Designing a nanobody against a Nudix hydrolase domain-containing protein

The target is a Nudix hydrolase domain-containing protein, or possibly one domain of it: MSTKPGIAAAIVVQDDRVLMVQRRVKEGELSWQFPAGEVEAGESPEAAAVRETAEEVGLTVKAVRPLGERVHPKTGRQMSYTACEVVSGTATVVDTEELAELAWITHEQISEFVPYGLFEPVQAYLDEQLLHE

The binder is a nanobody that starts as: EVQLVESGGGLVQPGGSLRLSCAASGFTFSSYGMSWVRQAPGKGLEWIGRIDTRGTTDYNPSLKSLVTISRDNSKNTLYLQMNSLRAEDTATYYCATVGYELGYFFYNYWGQGTTVTVSS

Structure prediction before any mutation:
Amino acid sequence: MSTKPGIAAAIVVQDDRVLMVQRRVKEGELSWQFPAGEVEAGESPEAAAVRETAEEVGLTVKAVRPLGERVHPKTGRQMSYTACEVVSGTATVVDTEELAELAWITHEQISEFVPYGLFEPVQAYLDEQLLHE
Amino acid sequence: EVQLVESGGGLVQPGGSLRLSCAASGFTFSSYGMSWVRQAPGKGLEWIGRIDTRGTTDYNPSLKSLVTISRDNSKNTLYLQMNSLRAEDTATYYCATVGYELGYFFYNYWGQGTTVTVSS
């Protein structure tokens, strides 16, 4: 068992957009990320992604499939990413201590919000889900 | 499969200039941040700088006046221009993809490196 809980992130796609949250990461610093939080004891990463989405932005979502996992090279934390779809609700910032803002972004906007790019399986999923012909 | 292949290394005289290239394949290059890192013989890794997906750069302050990082997304190629080279710039130069998460930069994929030797 890890001595630190894993982090589960939810990749929530709706209407050709993906949900991002602007998180307070360091004193005075903000970073656009996905809804995410610690995996609790006895909880699957997928269940944690669903729970954290509700807690942070008030959306009820369901897990569609896992997109992948990695160990964050700097912190050593297990990171998991789960594709999710909206069941009900409208996203609003609920966790105002952790989050400053949220946005539903298009594929073209990804580089603005995440200028250093995304975990490769997540980017591949969004390429599949957000691009239209 | 992700591949990063550095080129342009070799022997150069002190005071010279050199441009290194990093050819990328197996992923959408324009969607990833990139970085250059070097390792002098017997030393640890030294960060040179990084460039985001939009072309904005950030450099190691000690190297800032000597290097320029650029990218050409249409050619899937990252560049490192080095000027006024000195013996202490002798190193293996690596390109890498770089991410930012949890307030930290990190590297996912690395090239195999190209060696630059600065000697008269």

The site on the target includes strand residues K26, E29, R70, H72, M79 and Y81, loops at P73 to T75 and P115 to F119, and helical residues S111, E112 and E120. Numbering runs sequentially along each chain, without an antibody scheme, and all substitutions are in the binder. The structures and binding effects are model predictions, so experiments might show something different.

What does R54->H do in CDR2? Predicted binding is much weaker than for the starting design, which remains the current lead. Arginine rests against target S111 and E112, while the mutant cannot be placed with confidence. Histidine may lack the reach and charge to suit this acidic spot.

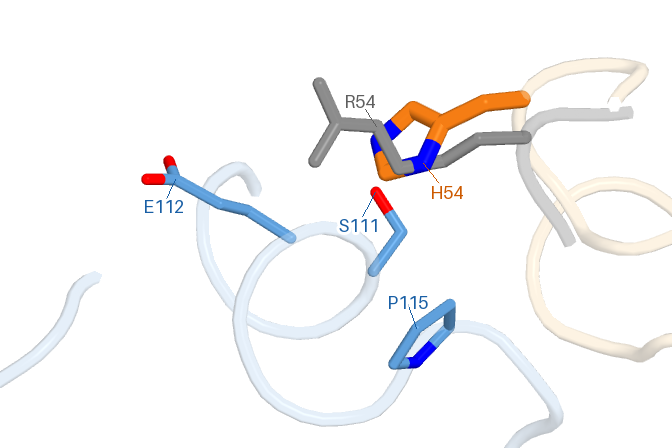
R54->H near target S111, E112 and P115, with the old side chain gray, the new one orange and target residues blue. Here and below, any dashes link polar atoms that lie close in one sampled model; the discussion ignores those that don't recur across predictions.

How does G99->M in CDR3 fare? It is computed to be favorable and becomes the current lead. Glycine only grazes target Y116, whereas methionine lies against target L118, probably filling empty space. Binder Y32 also gains contact with target G117 and a hydrogen bond to the target's L118 backbone.

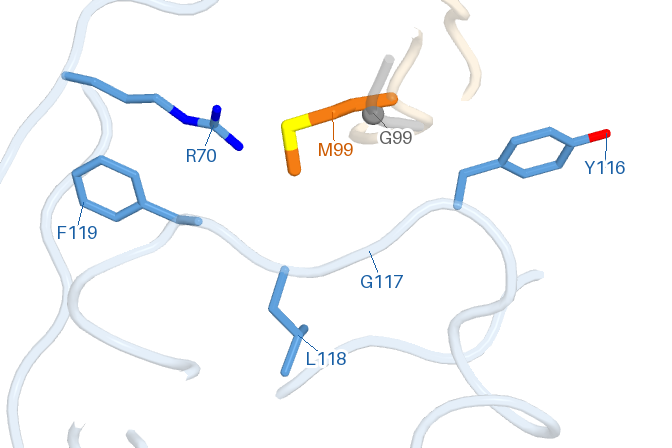
G99->M with target R70 and Y116 to F119.

What happens with Y32->F, T53->V and N108->W together? The mutant outperforms the current lead in silico, and all three are carried forward. In CDR1, F32 stays against target E120 but gives up the G117 contact and L118 hydrogen bond. In CDR2, V53 loses threonine's side-chain hydrogen bond to target P115, keeps the backbone one and adds contact with target S111. In CDR3, W108 meets target R70 and P73, where asparagine has no steady partner. Added packing may outweigh the lost bonds, though this mutant cannot apportion the credit.

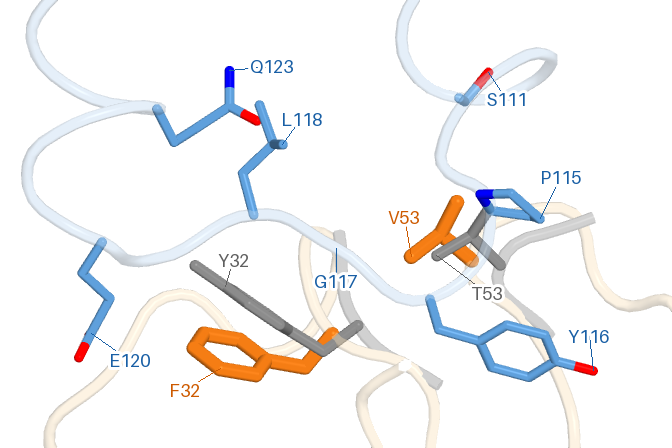
T53->V and Y32->F with target S111, P115, G117, L118 and E120.

What is the effect of R54->G? It is computed to be strongly unfavorable, and no reliable complex emerges. Glycine removes the side chain that meets target S111 and E112, and may also loosen CDR2.

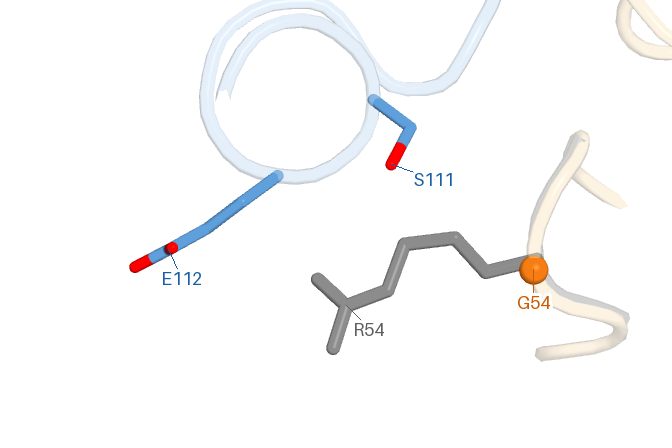
R54->G laid onto the earlier design's pose, beside target S111 and E112.

How do E101->W, G103->Q and W108->M in CDR3 compare with the current lead? Together they underperform badly in silico, leaving the binding mode uncertain. Binder E101 forms a salt bridge with target R70 and hydrogen bonds with target H72 and Y81, G103 bonds through its backbone to target K26, and W108 covers target R70 and P73. Losing the salt bridge is one plausible cause among several.

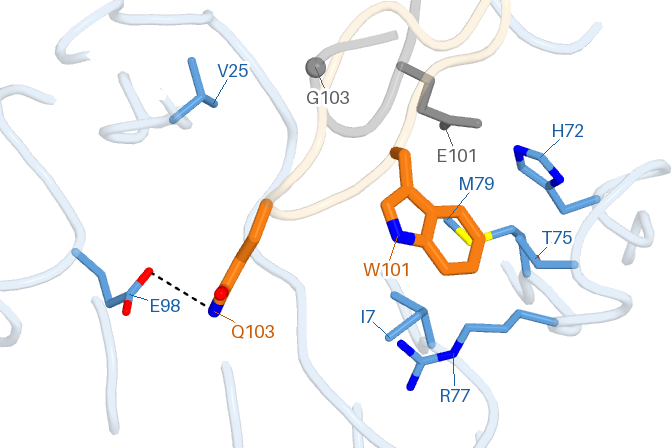
E101->W and G103->Q with target V25, H72, T75, R77 and M79.

What about G103->F alone? Predicted binding is far weaker, with no dependable placement. Glycine's backbone hydrogen bond to target K26 may require a close approach or a turn that a side chain disrupts.

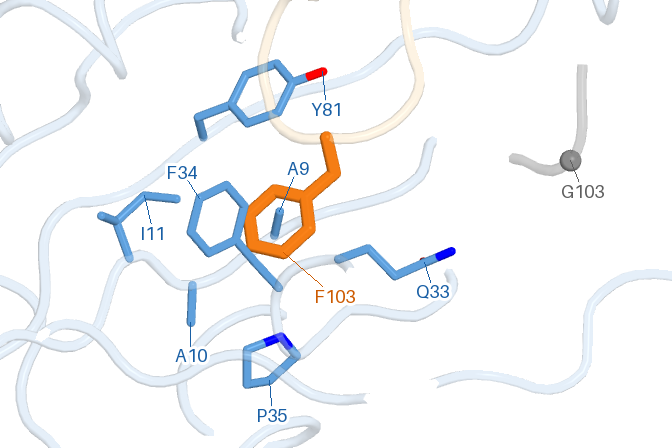
G103->F overlaid on the earlier pose, with target A9, Q33, F34 and Y81.

What follows from Y100->N in CDR3? The mutant underperforms by a wide margin in silico, and its contacts are unresolved. Tyrosine lies against target Y116 and hydrogen-bonds to target E29. Asparagine is also polar, but is probably too short to span the two.

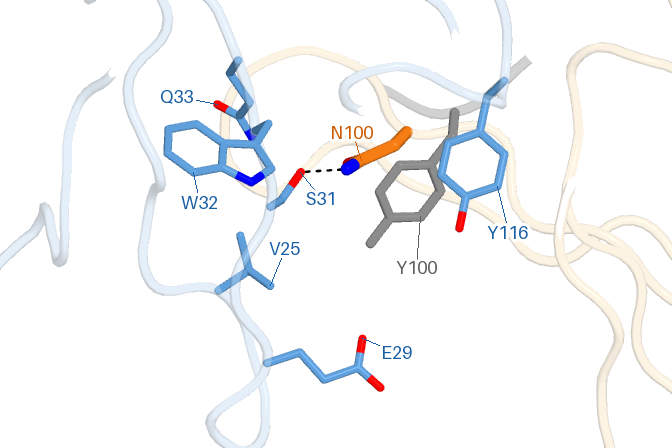
Y100->N with target E29, S31, Q33 and Y116.

How does a mutant with F32->Y, L102->I and Y109->F behave? It is computed to be highly unfavorable and has no trustworthy pose. In the current lead, F32 touches target E120, Y109 hydrogen-bonds to that same glutamate, and L102 nestles against target H72 and M79. The missing hydroxyl at 109 or the altered branching at 102 could disturb CDR3, but the effects cannot be separated.

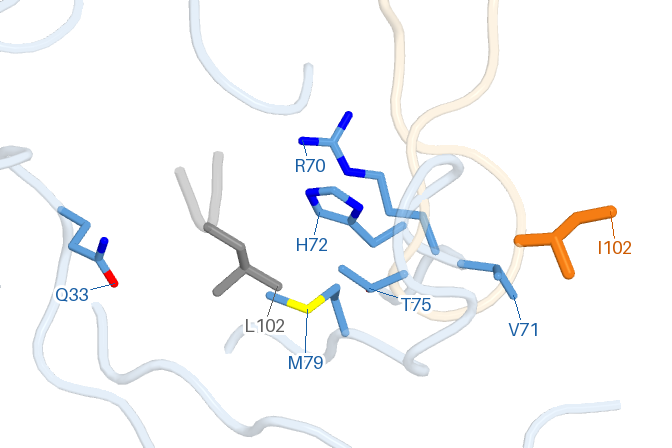
L102->I overlaid on the earlier pose, with target R70, H72, T75 and M79.

What does S31->N do in the binder's CDR1? Predicted binding is stronger, and this mutant becomes the current lead. Serine only brushes target Y116 and G117, and asparagine adds an equally faint touch on target Q123. These contacts do not explain the gain.

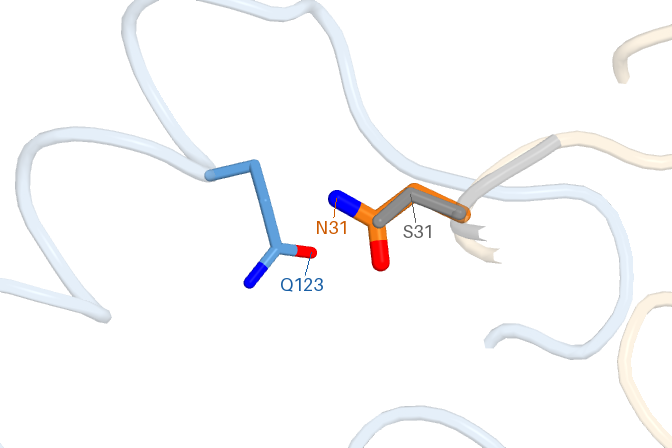
S31->N beside target Q123.

What happens with W108->N, a return to the starting residue? It is computed to be unfavorable. Tryptophan's packing against target R70 and P73 shrinks to a glancing contact with R70, and binder Y109 no longer presses against target E120. A broad ring likely suits the flat faces of arginine and proline, and may also steady its neighbor.

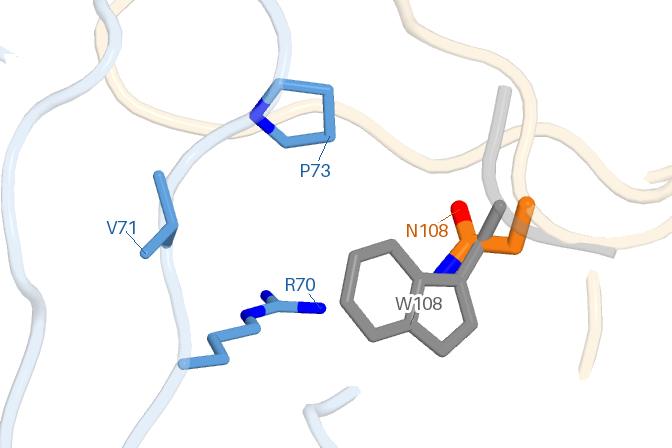
W108->N with target R70, V71 and P73.

How does G103->A fare? It underperforms severely in silico and cannot be positioned reliably. With a methyl group faring as poorly as phenylalanine, the backbone bond to target K26 seems to rely on glycine's minimal size or unusual backbone freedom.

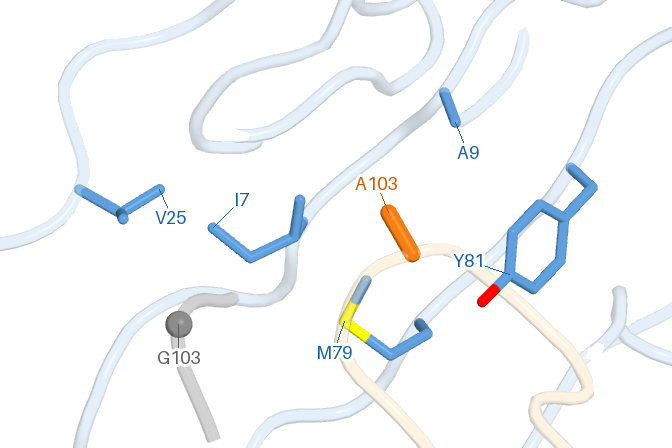
G103->A overlaid on the earlier pose, with target I7, A9, V25, M79 and Y81.

What does R54->G do now that the binder carries N31? Predicted binding is again much weaker, with no convincing complex. The gain in CDR1 apparently cannot make up for removing arginine from target S111 and E112.

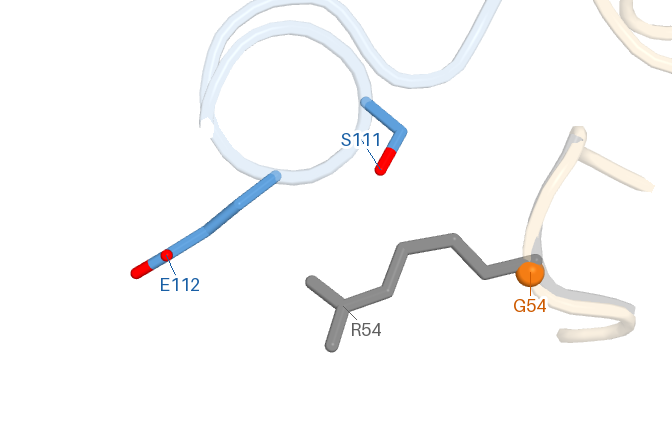
R54->G superimposed on the earlier pose, next to target S111 and E112.

What is the result of Y109->W in CDR3? The mutant underperforms the current lead in silico. Tryptophan still leans on target E120 but loses tyrosine's hydrogen bond to it, suggesting that this carboxylate is better served by a well-placed hydroxyl than by a larger ring.

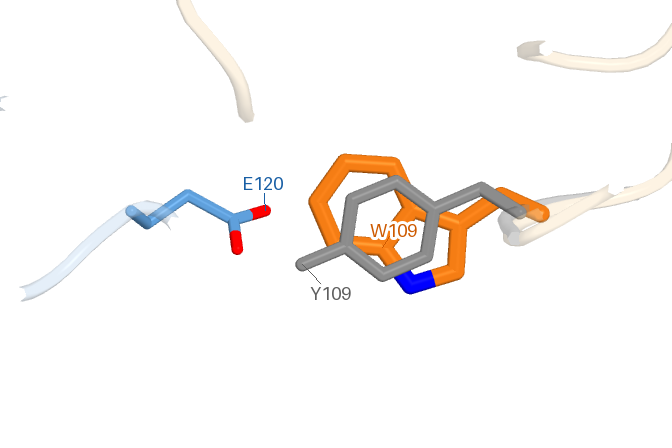
Y109->W beside target E120.

What comes of combining R54->K, L102->Y and Y104->R? The set is computed to be very unfavorable. K54 keeps target S111 but loses E112, and Y102 keeps target M79 but trades H72 for Q33. Where Y104 lies across target H72, K74 and T75, R104 brings a positive charge close to K74. Binder E101 also loses its hold on target H72 and Y81. New contacts, from binder T28 to target E120 and from W108 to target V71 and H72, do not compensate. Charge repulsion and a displaced E101 may both contribute.

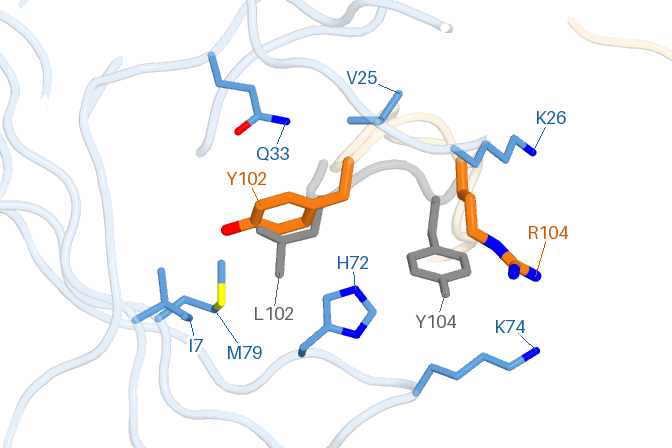
L102->Y and Y104->R with target Q33, H72, K74 and M79.

How do V53->T, M99->G and W108->N act together? Predicted binding is far weaker. T53 regains its extra hydrogen bond to target P115, but no longer meets target S111. The packing of M99 against target G117 and L118 disappears, and N108 only skims target R70 and P73. Binder Y104 also loses target H72, and Y109 loses target E120, so the larger side chains may support the rest of CDR3.

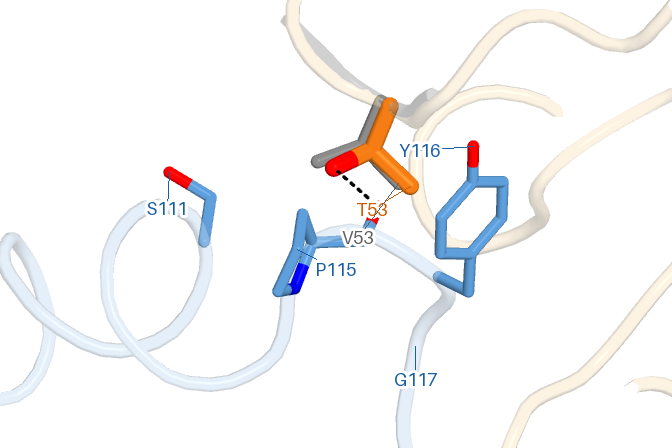
V53->T with target S111, P115, Y116 and G117.

What about G33->N, R54->N and F106->Y? This mutant underperforms heavily in silico, and its pose is uncertain. In the current lead, G33 in CDR1 shares a backbone hydrogen bond with target Y116, R54 meets target S111 and E112, and F106 in CDR3 sits against target R70, H72 and P73. Earlier mutants suggest that losing R54 could suffice, so the other two substitutions cannot be judged.

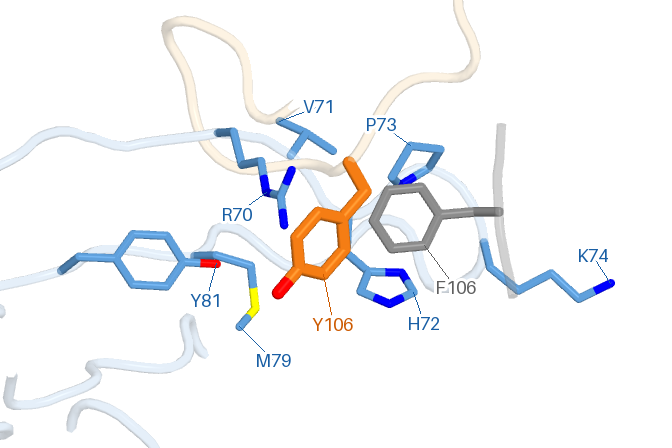
F106->Y overlaid on the earlier pose, with target R70, H72 and P73.

What does M99->Q do? Predicted binding is about the same, and the current lead keeps methionine. Glutamine replaces packing against target G117 and L118 with hydrogen bonds to their backbones and to target R70. Binder L102 gains contact with target R77, while Y100 loses target Y116. Reaching this loop appears to matter more than being hydrophobic.

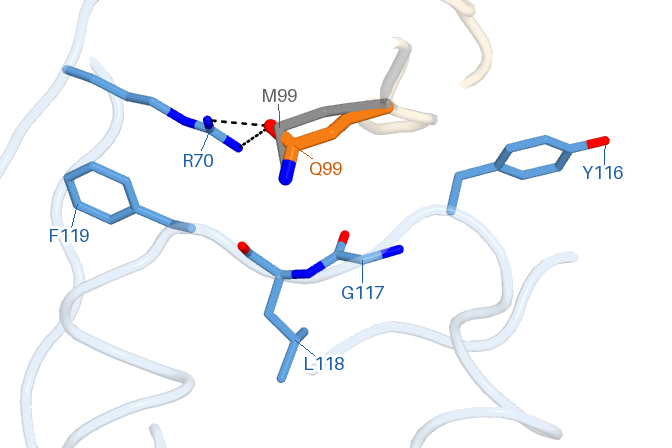
M99->Q with target R70 and Y116 to F119.

How does the combination of N31->S, V53->T and W108->N fare? It is computed to be strongly unfavorable. Binder S31 loses the light touch on target Q123, T53 exchanges packing against target S111 and Y116 for another hydrogen bond to P115, and N108 scarcely reaches target R70. The drop exceeds that of W108->N alone, suggesting that N31, V53 or both also contribute.

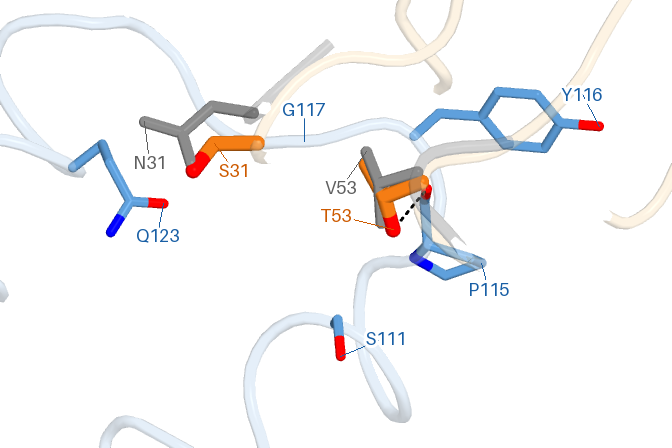
V53->T and N31->S with target S111, P115, Y116, G117 and Q123.

The best design overall carries S31->N, Y32->F, T53->V, G99->M and N108->W. It far outperforms the start in silico and has a confidently predicted interface. Its sequence is: EVQLVESGGGLVQPGGSLRLSCAASGFTFSNFGMSWVRQAPGKGLEWIGRIDVRGTTDYNPSLKSLVTISRDNSKNTLYLQMNSLRAEDTATYYCATVMYELGYFFYWYWGQGTTVTVSS

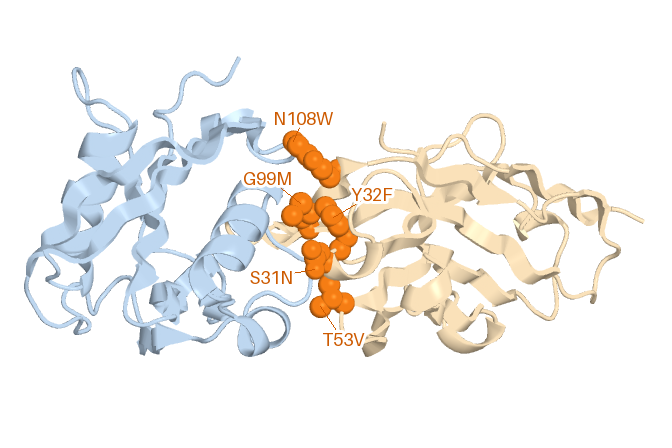
The final complex, with the target pale blue, the binder pale orange and side chains that differ from the start as orange spheres.

The predictions favor a binder that grips two patches. Around target P115 to L118, binder G33 and V53 supply backbone hydrogen bonds, while R50, D52, V98, Y100 and F105 surround target Y116. Position 99 does best with a long side chain, either methionine or glutamine, and position 54 with arginine beside target S111 and E112. Around target R70 to T75, the favored arrangement is an acidic E101, an aliphatic L102 and aromatic rings at 104, 106 and 108, although of these only W108 is tested alone. Tyrosine at binder position 109 suits target E120, and asparagine at 31 helps for unclear reasons. The predictions argue against shortening binder R54, Y100 or W108, giving G103 a side chain and, less certainly, placing a positive charge near target K74.